Reading mutations in a nanobody against a carrier domain

The target is a carrier domain-containing protein from Xanthomonadales, possibly just one domain of it, with this sequence: MPPRLSTLHKNWIACMESMEHRVREFISTTFPVDAGEELATHQNLLDAGVVDSIGVLTIVTWIEETFEVTVDDEDVLPENLGSIAGIMAYVERKQQEAGHAC

The starting nanobody is: EVQLLESGGGEVQPGGSLRLSCAASGFTLSYYPMSWYRQAPGKQREWVSTIIPNGETDYAESVKGRFTISRDNAKNTLYLQMSSLRAEDTAVYYCAAYFPALEDGSSRDYWGQGTLVTVKP

Predicted starting complex, target first:
């Protein structure tokens, strides 16, 4: 018996997997991450020393250019931008507001 | 610690309505796909409805037009509004949160303990 799987859920998974790859690639190519070291998706990037406060601004700029969204000053918080998972969730929410959502 | 707590189940007559709630703690509910499932006695657990972070929703054909999934982000709570209930809707209803890309590359659903809905024939 084939499982019922929502097309919304399938599309969301594919979109988020693509987004995760892009975010991870950006972080690992832009900031000092040891060769062969895999960052955990929920890892706090500032606590890990991967990203500092200037690096957060670099992430904001990349997000705005890559995903065509606006990052509000009040949203520049660790819960939004302090991990790969946080960045992904934030971008998804902002894309929804801009009409580009997964 | 991730927790999901369902409530709102009970007995209702055919054609009646109920609203189920699922209070989430330990995570921000609106960042992940959230779903309702149900399990009738002697049957496999089946998918009922999903809401994804951008607010779009989907429903199993058997409940479409009768059930509405929603959430209140301020309360970190998921809802299922059930209307035009039928005997075949009798089941334990579970809410689930989908977590993609855990540290080991896997994904996982987290489940509540369930709330019983009984539609009297």
């Amino acid at each position: 018996m084939p499982p019922r799987l929502s097309t919304l859920h399938k599309n969301w998974i594919a979109c988020m997997e693509s987004m995760e790859h892009r975010v991870r690639e950006f972080i690992s190519t832009t900031f000092p991450v040891d060769a062969g070291e895999e960052l955990a998706t929920h890892q706090n990037l500032l606590d890990a020393g991967v990203v500092d406060s200037i690096g957060v601004l670099t992430i904001v700029t990349w997000i705005e250019e890559t995903f065509e969204v606006t990052v509000d000053d009040e949203d520049v918080l660790p819960e939004n931008l302090g991990s790969i998972a946080g960045i992904m969730a934030y971008v998804e929410r902002k894309q929804q507001e801009a009409g580009h959502a997964c | 610690e991730v927790q999901l707590l369902e409530s709102g189940g009970g007995e209702v007559q055919p054609g009646g309505s109920l609203r189920l709630s699922c209070a989430a703690s330990g995570f921000t509910l609106s960042y992940y796909p959230m779903s309702w499932y149900r399990q009738a006695p002697g049957k496999q657990r089946e998918w009922v409805s999903t809401i994804i972070p951008n607010g779009e929703t989907d429903y199993a054909e058997s409940v479409k037009g009768r059930f509405t999934i929603s959430r209140d982000n301020a309360k970190n709570t998921l809802y299922l509004q059930m209307s035009s209930l039928r005997a075949e809707d009798t089941a334990v209803y579970y809410c689930a949160a989908y977590f993609p890309a855990l540290e080991d590359g896997s994904s996982r659903d987290y489940w509540g303990q369930g709330t019983l809905v009984t539609v009297k024939p």

Numbering runs sequentially along each chain, not by an antibody scheme. The site includes a target helix bearing L8, H9, W12 and I13, with neighboring loops and the C-terminal region. All structures and binding outcomes here are computational estimates, and none has been measured. Each variant is made from the best design so far, called the parent.

Problem. Binder N54, in CDR2, rests against target Q96 and A101. Does N54→D do anything to predicted binding?

Solution. Yes, it weakens it. The variant cannot be placed reliably, but the new negative charge may be unwelcome near target E92 and the C terminus.

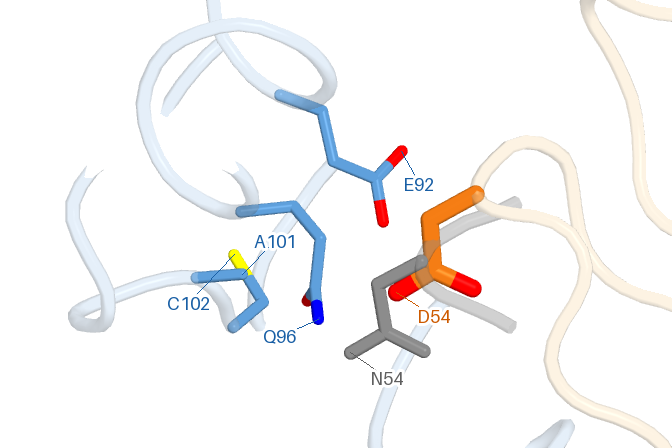
N54→D near target E92, Q96, A101 and C102, with the old side chain gray, the new one orange and target residues blue. Dashes in these pictures mark polar contacts in a single prediction; the text counts only contacts that most of the models share.

Problem. Binder G55, in CDR2, makes no consistent target contact. Gain, loss or no change from G55→L?

Solution. A predicted loss, with no dependable pose. The loop may need a backbone shape that glycine adopts more easily.

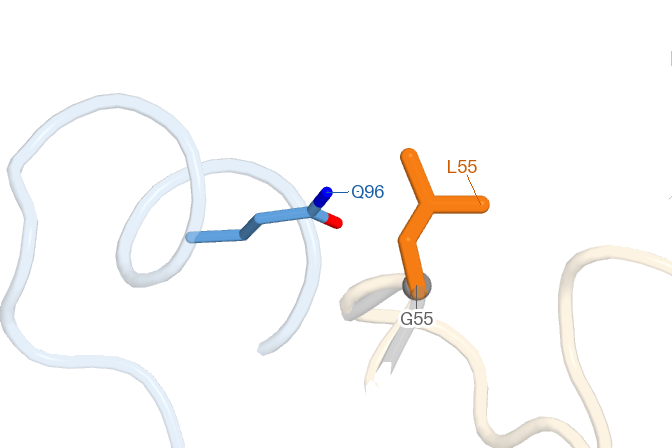
G55→L laid onto the parent's pose, near target Q96.

Problem. Binder Y31, in CDR1, grazes target W12 and A89. Does the Y31→R variant gain or lose affinity compared with the parent?

Solution. It gains predicted affinity and becomes the parent. Arginine only brushes target W12, so the contacts do not explain the gain.

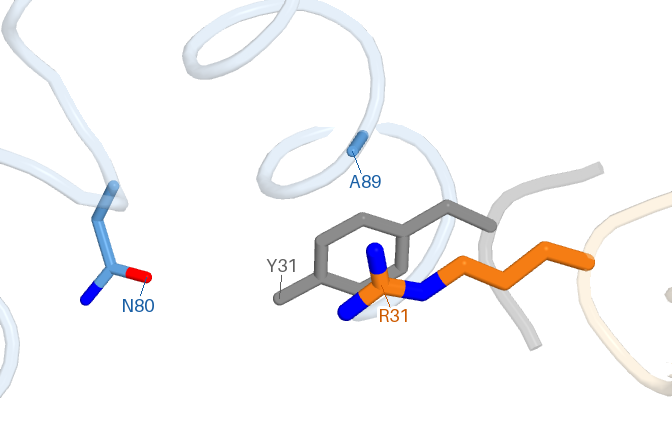
Y31→R with target N80 and A89.

Problem. Binder P53, in CDR2, lies against target W12, and its backbone hydrogen-bonds to target Q96. Would adopting P53→N improve our hit?

Solution. No, it is a predicted setback, and its placement is uncertain. Polar, flexible asparagine probably replaces neither proline's fit against tryptophan nor its hold on the backbone.

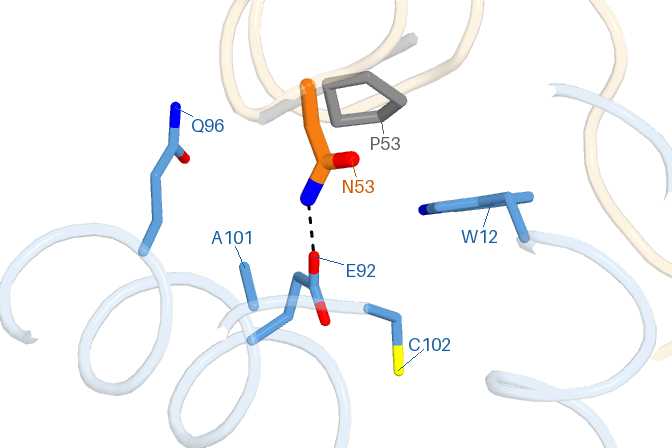
P53→N with target W12, E92 and Q96.

Problem. Binder P33, in CDR1, sits against target H9 and W12. Suppose P33→Y were present. Would this be a poorer binder?

Solution. Yes, a far poorer one is predicted, with no convincing pose. The space beside the helix may be too tight for tyrosine.

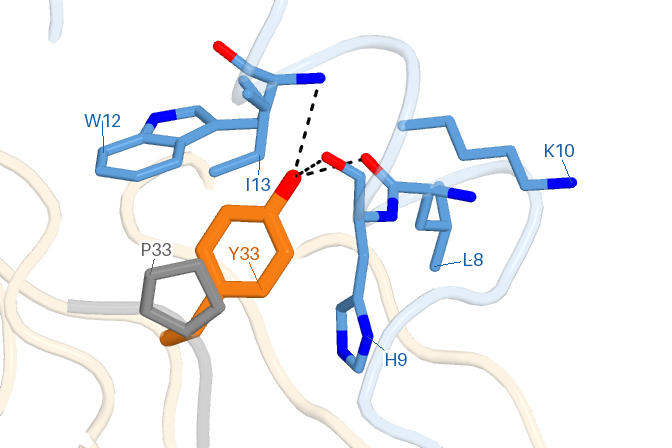
P33→Y with target L8, H9, W12 and I13.

Problem. In the binder's CDR3, P100 touches target W12, while A101 has no steady partner. Do P100→L and A101→Y together reduce binding?

Solution. No, they increase predicted binding, and both carry forward. Binder L100 contacts target W12 and M16. Binder Y101 lies against target E17, E20 and M88, with a backbone hydrogen bond to target H42, which binder E103 now also touches. The larger side chains plausibly cover more surface, including two nonpolar methionines, but this comparison cannot divide the credit.

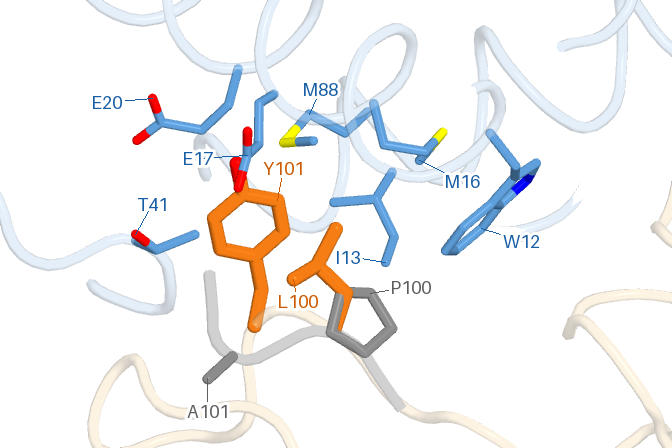
P100→L and A101→Y, with the old binder laid onto the new pose, near target W12, M16, E17, E20 and M88.

Problem. Binder Y101 now meets target E17, E20, M88 and H42. Does Y101→A affect predicted binding at all?

Solution. Yes, it weakens it. Alanine keeps no steady contact, and binder N54 loses a hydrogen bond to the backbone of target C102. With binder L100 retained, this isolates a contribution from tyrosine, probably through its reach and broad ring.

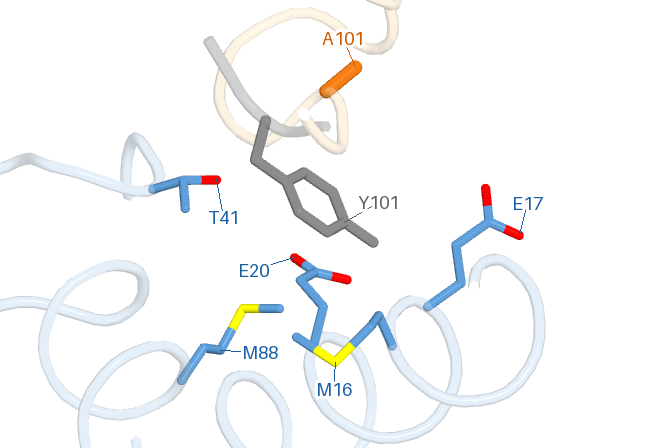
Y101→A with target E17, E20 and M88.

Problem. Binder P33 still touches target H9 and W12. Gain, loss or no change from P33→W?

Solution. A large predicted loss, without a trustworthy pose. Like tyrosine, tryptophan may crowd the helix, and it also gives up proline's rigidity.

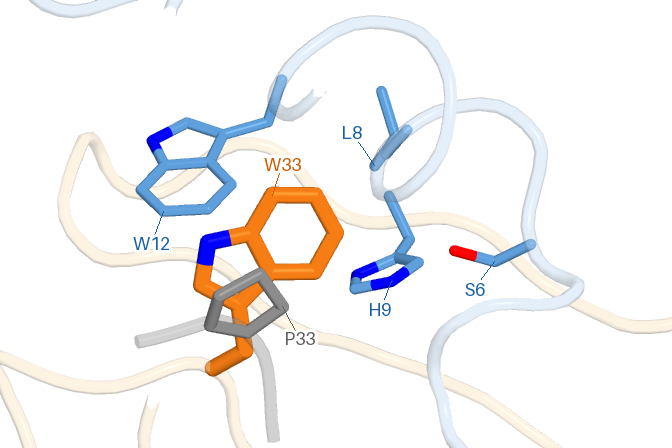
P33→W with target S6, L8, H9 and W12.

Problem. Binder P53 contacts target W12 and Q96. Explain whether the P53→Y variant gains or loses affinity.

Solution. It loses predicted affinity. Tyrosine touches target Q96 and A101 and hydrogen-bonds to the backbones of target G99 and A101, but leaves W12. Binder N54 loses target C102, while binder R31 gains a backbone hydrogen bond to target Q96 and meets the similarly charged target R93. The new bonds apparently cannot offset lost packing and possible repulsion.

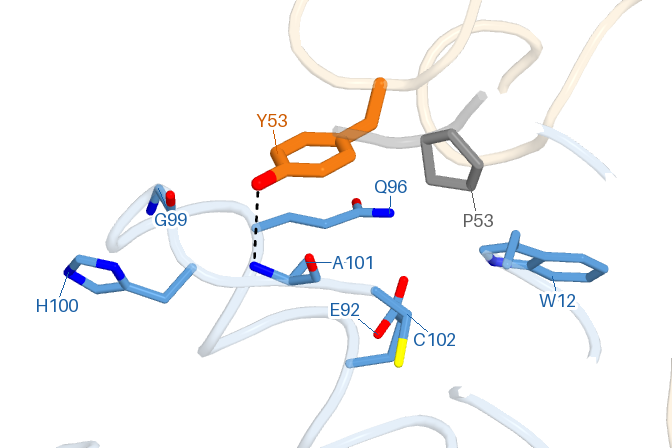
P53→Y with target W12, Q96, G99 and A101.

Problem. Binder P33 rests on target H9 and W12, and binder L102, in CDR3, skims target H42. Would adopting P33→F with L102→T improve our hit?

Solution. No, a large setback is predicted, with no reliable pose. The earlier aromatic replacements make phenylalanine the likelier cause, although threonine's effect is not separated.

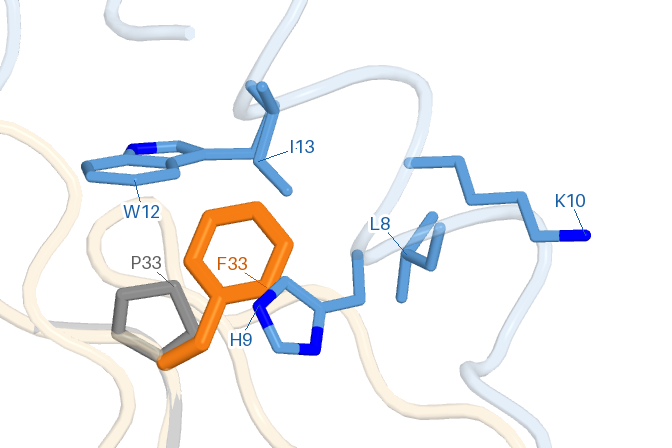
P33→F laid onto the parent's pose, near target H9 and W12.

Problem. Binder R31 grazes target W12 and A89, while binder Y101 engages target E17, E20, M88 and H42. Suppose R31→Y and Y101→L were present. Would this be a poorer binder?

Solution. Yes, it is predicted to be far poorer. Binder Y31 reaches target R93 and framework Y37 reaches target P2, but binder L101 merely brushes target H42. Each mutation removes a previously favored residue, so both may contribute.

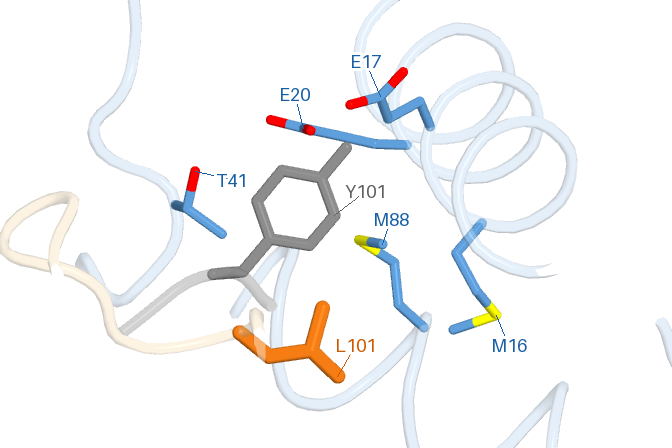
Y101→L with target E17, E20 and M88.

Problem. Binder P53 has its ring on target W12 and its backbone bonded to target Q96. Does P53→H reduce binding?

Solution. Yes, predicted binding falls sharply. Histidine contacts target Q96, A101 and C102, hydrogen-bonding to the C102 backbone in place of binder N54. Binder Y37 and Y98 gain contacts at the target's N terminus, but binder Y101 loses target E17 and binder R31 nears target R93. Again, leaving W12 and bringing two arginines together seem costly.

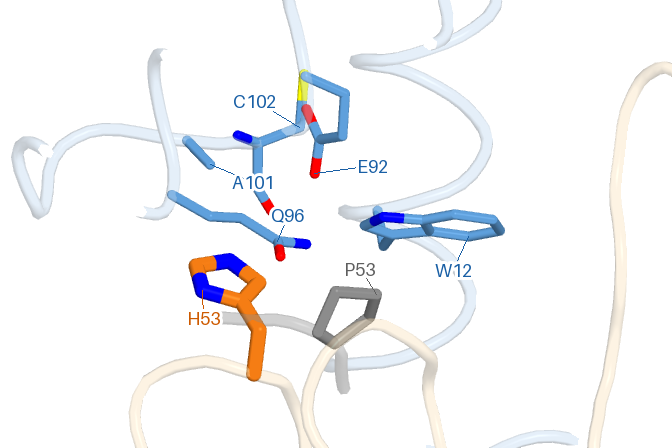
P53→H with target W12, Q96, A101 and C102.

Problem. Binder L100 covers target W12 and M16. Does L100→W do anything to predicted binding?

Solution. Yes, it weakens it. Tryptophan keeps both partners and adds target E17. Binder Y101 gains target T41 and a hydrogen bond to target E20, but loses E17 and its backbone bond to target H42. Binder E103 also leaves H42. The bulkier ring probably pushes its neighbors out of a better arrangement.

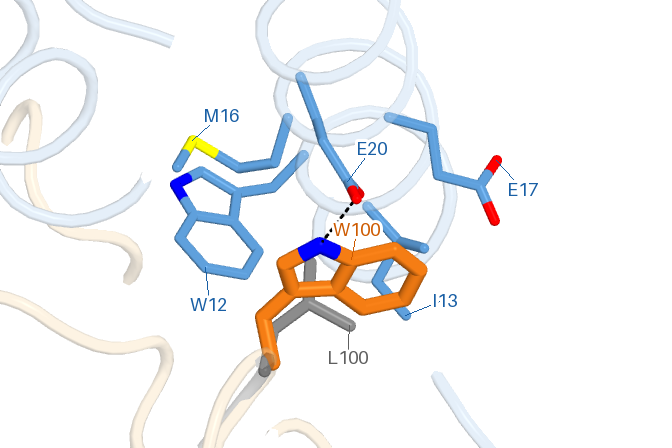
L100→W with target W12, M16 and E17.

Problem. Binder N54 touches target A101 and C102, hydrogen-bonding to the latter's backbone. Gain, loss or no change from N54→L?

Solution. Essentially no predicted change, so the parent stays. Leucine touches target G99, and binder Y101 adds target T41. The hydrogen bond seems replaceable, suggesting that aspartate's earlier difficulty was its charge.

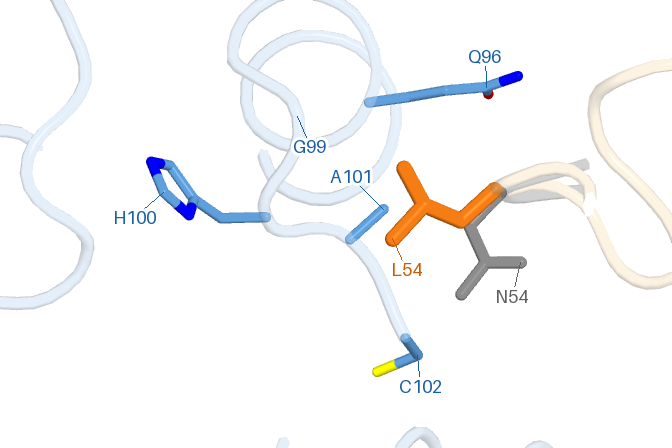
N54→L with target G99, A101 and C102.

Problem. Binder R31 has only glancing contact with target W12 and A89. Does the R31→W variant gain or lose affinity?

Solution. It loses predicted affinity. Tryptophan lies against target R93, and binder Y101 loses target E17. Arginine outperforms both aromatics tried here, perhaps because this peripheral position suits a flexible, well-hydrated side chain.

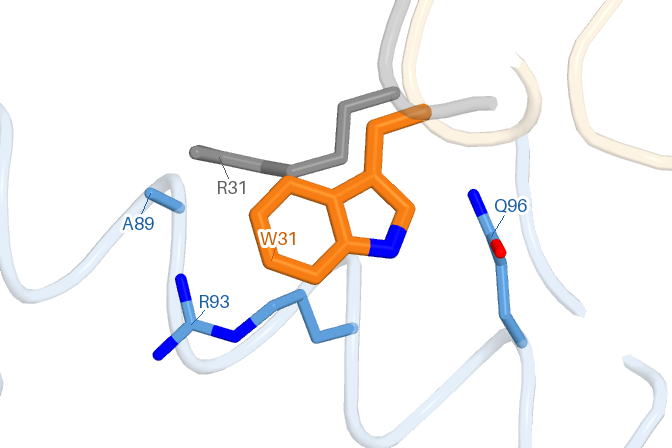
R31→W with target A89, R93 and Q96.

Problem. Binder D109, in CDR3, touches target P2. Would swapping the parent for the D109→M variant improve our hit?

Solution. Yes, it is a predicted improvement and is kept. Methionine settles against target P3, while binder Y101 trades target E17 for T41. A flexible nonpolar side chain probably suits a proline ring better than a carboxylate, which is costly to shield from water.

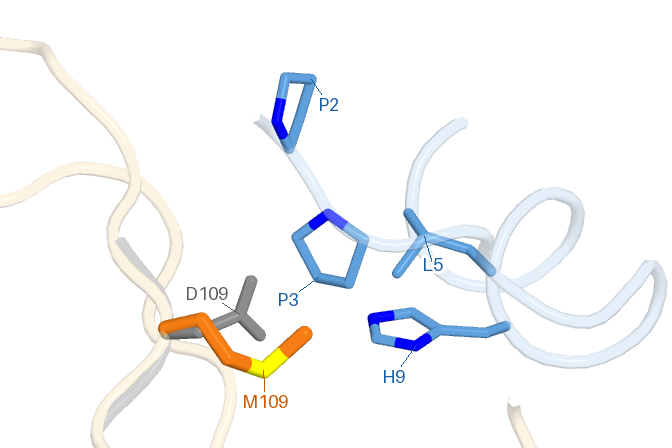
D109→M with target P2, P3, L5 and H9.

The best design carries Y31→R, P100→L, A101→Y and D109→M: EVQLLESGGGEVQPGGSLRLSCAASGFTLSRYPMSWYRQAPGKQREWVSTIIPNGETDYAESVKGRFTISRDNAKNTLYLQMSSLRAEDTAVYYCAAYFLYLEDGSSRMYWGQGTLVTVKP

It is predicted to bind far better than the start, with moderate confidence in the modelled interface.

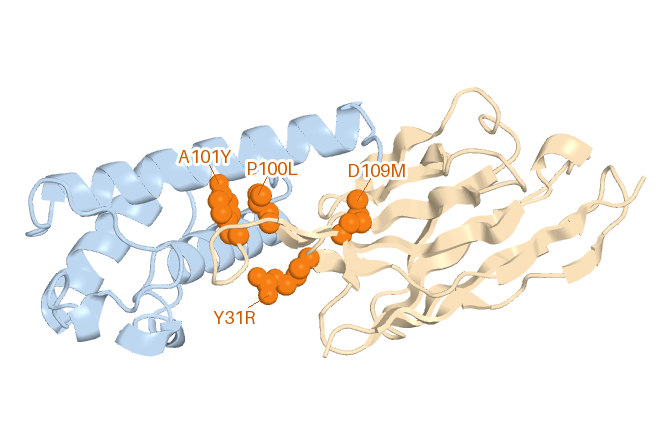
The final complex, with the target pale blue, the binder pale orange and side chains that differ from the start as orange spheres.

The predictions favor a close, largely nonpolar fit around target W12, supplied by binder P33, I52, P53, Y98 and L100. Binder W47, E56 and D58 cover the target S6 and L8 patch, although these, like I52 and Y98, are untested. In CDR3, the predictions prefer leucine to tryptophan at 100, tyrosine at 101 to reach target E20 and M88, and methionine at 109, joining framework Y37 and W111 on target P3. Binder position 31 favors arginine for unclear reasons, and 54 accepts asparagine or leucine. The binder changes they disfavor are aromatics at 31 and especially 33, replacement of P53, aspartate at 54, leucine at 55 and smaller side chains at 101.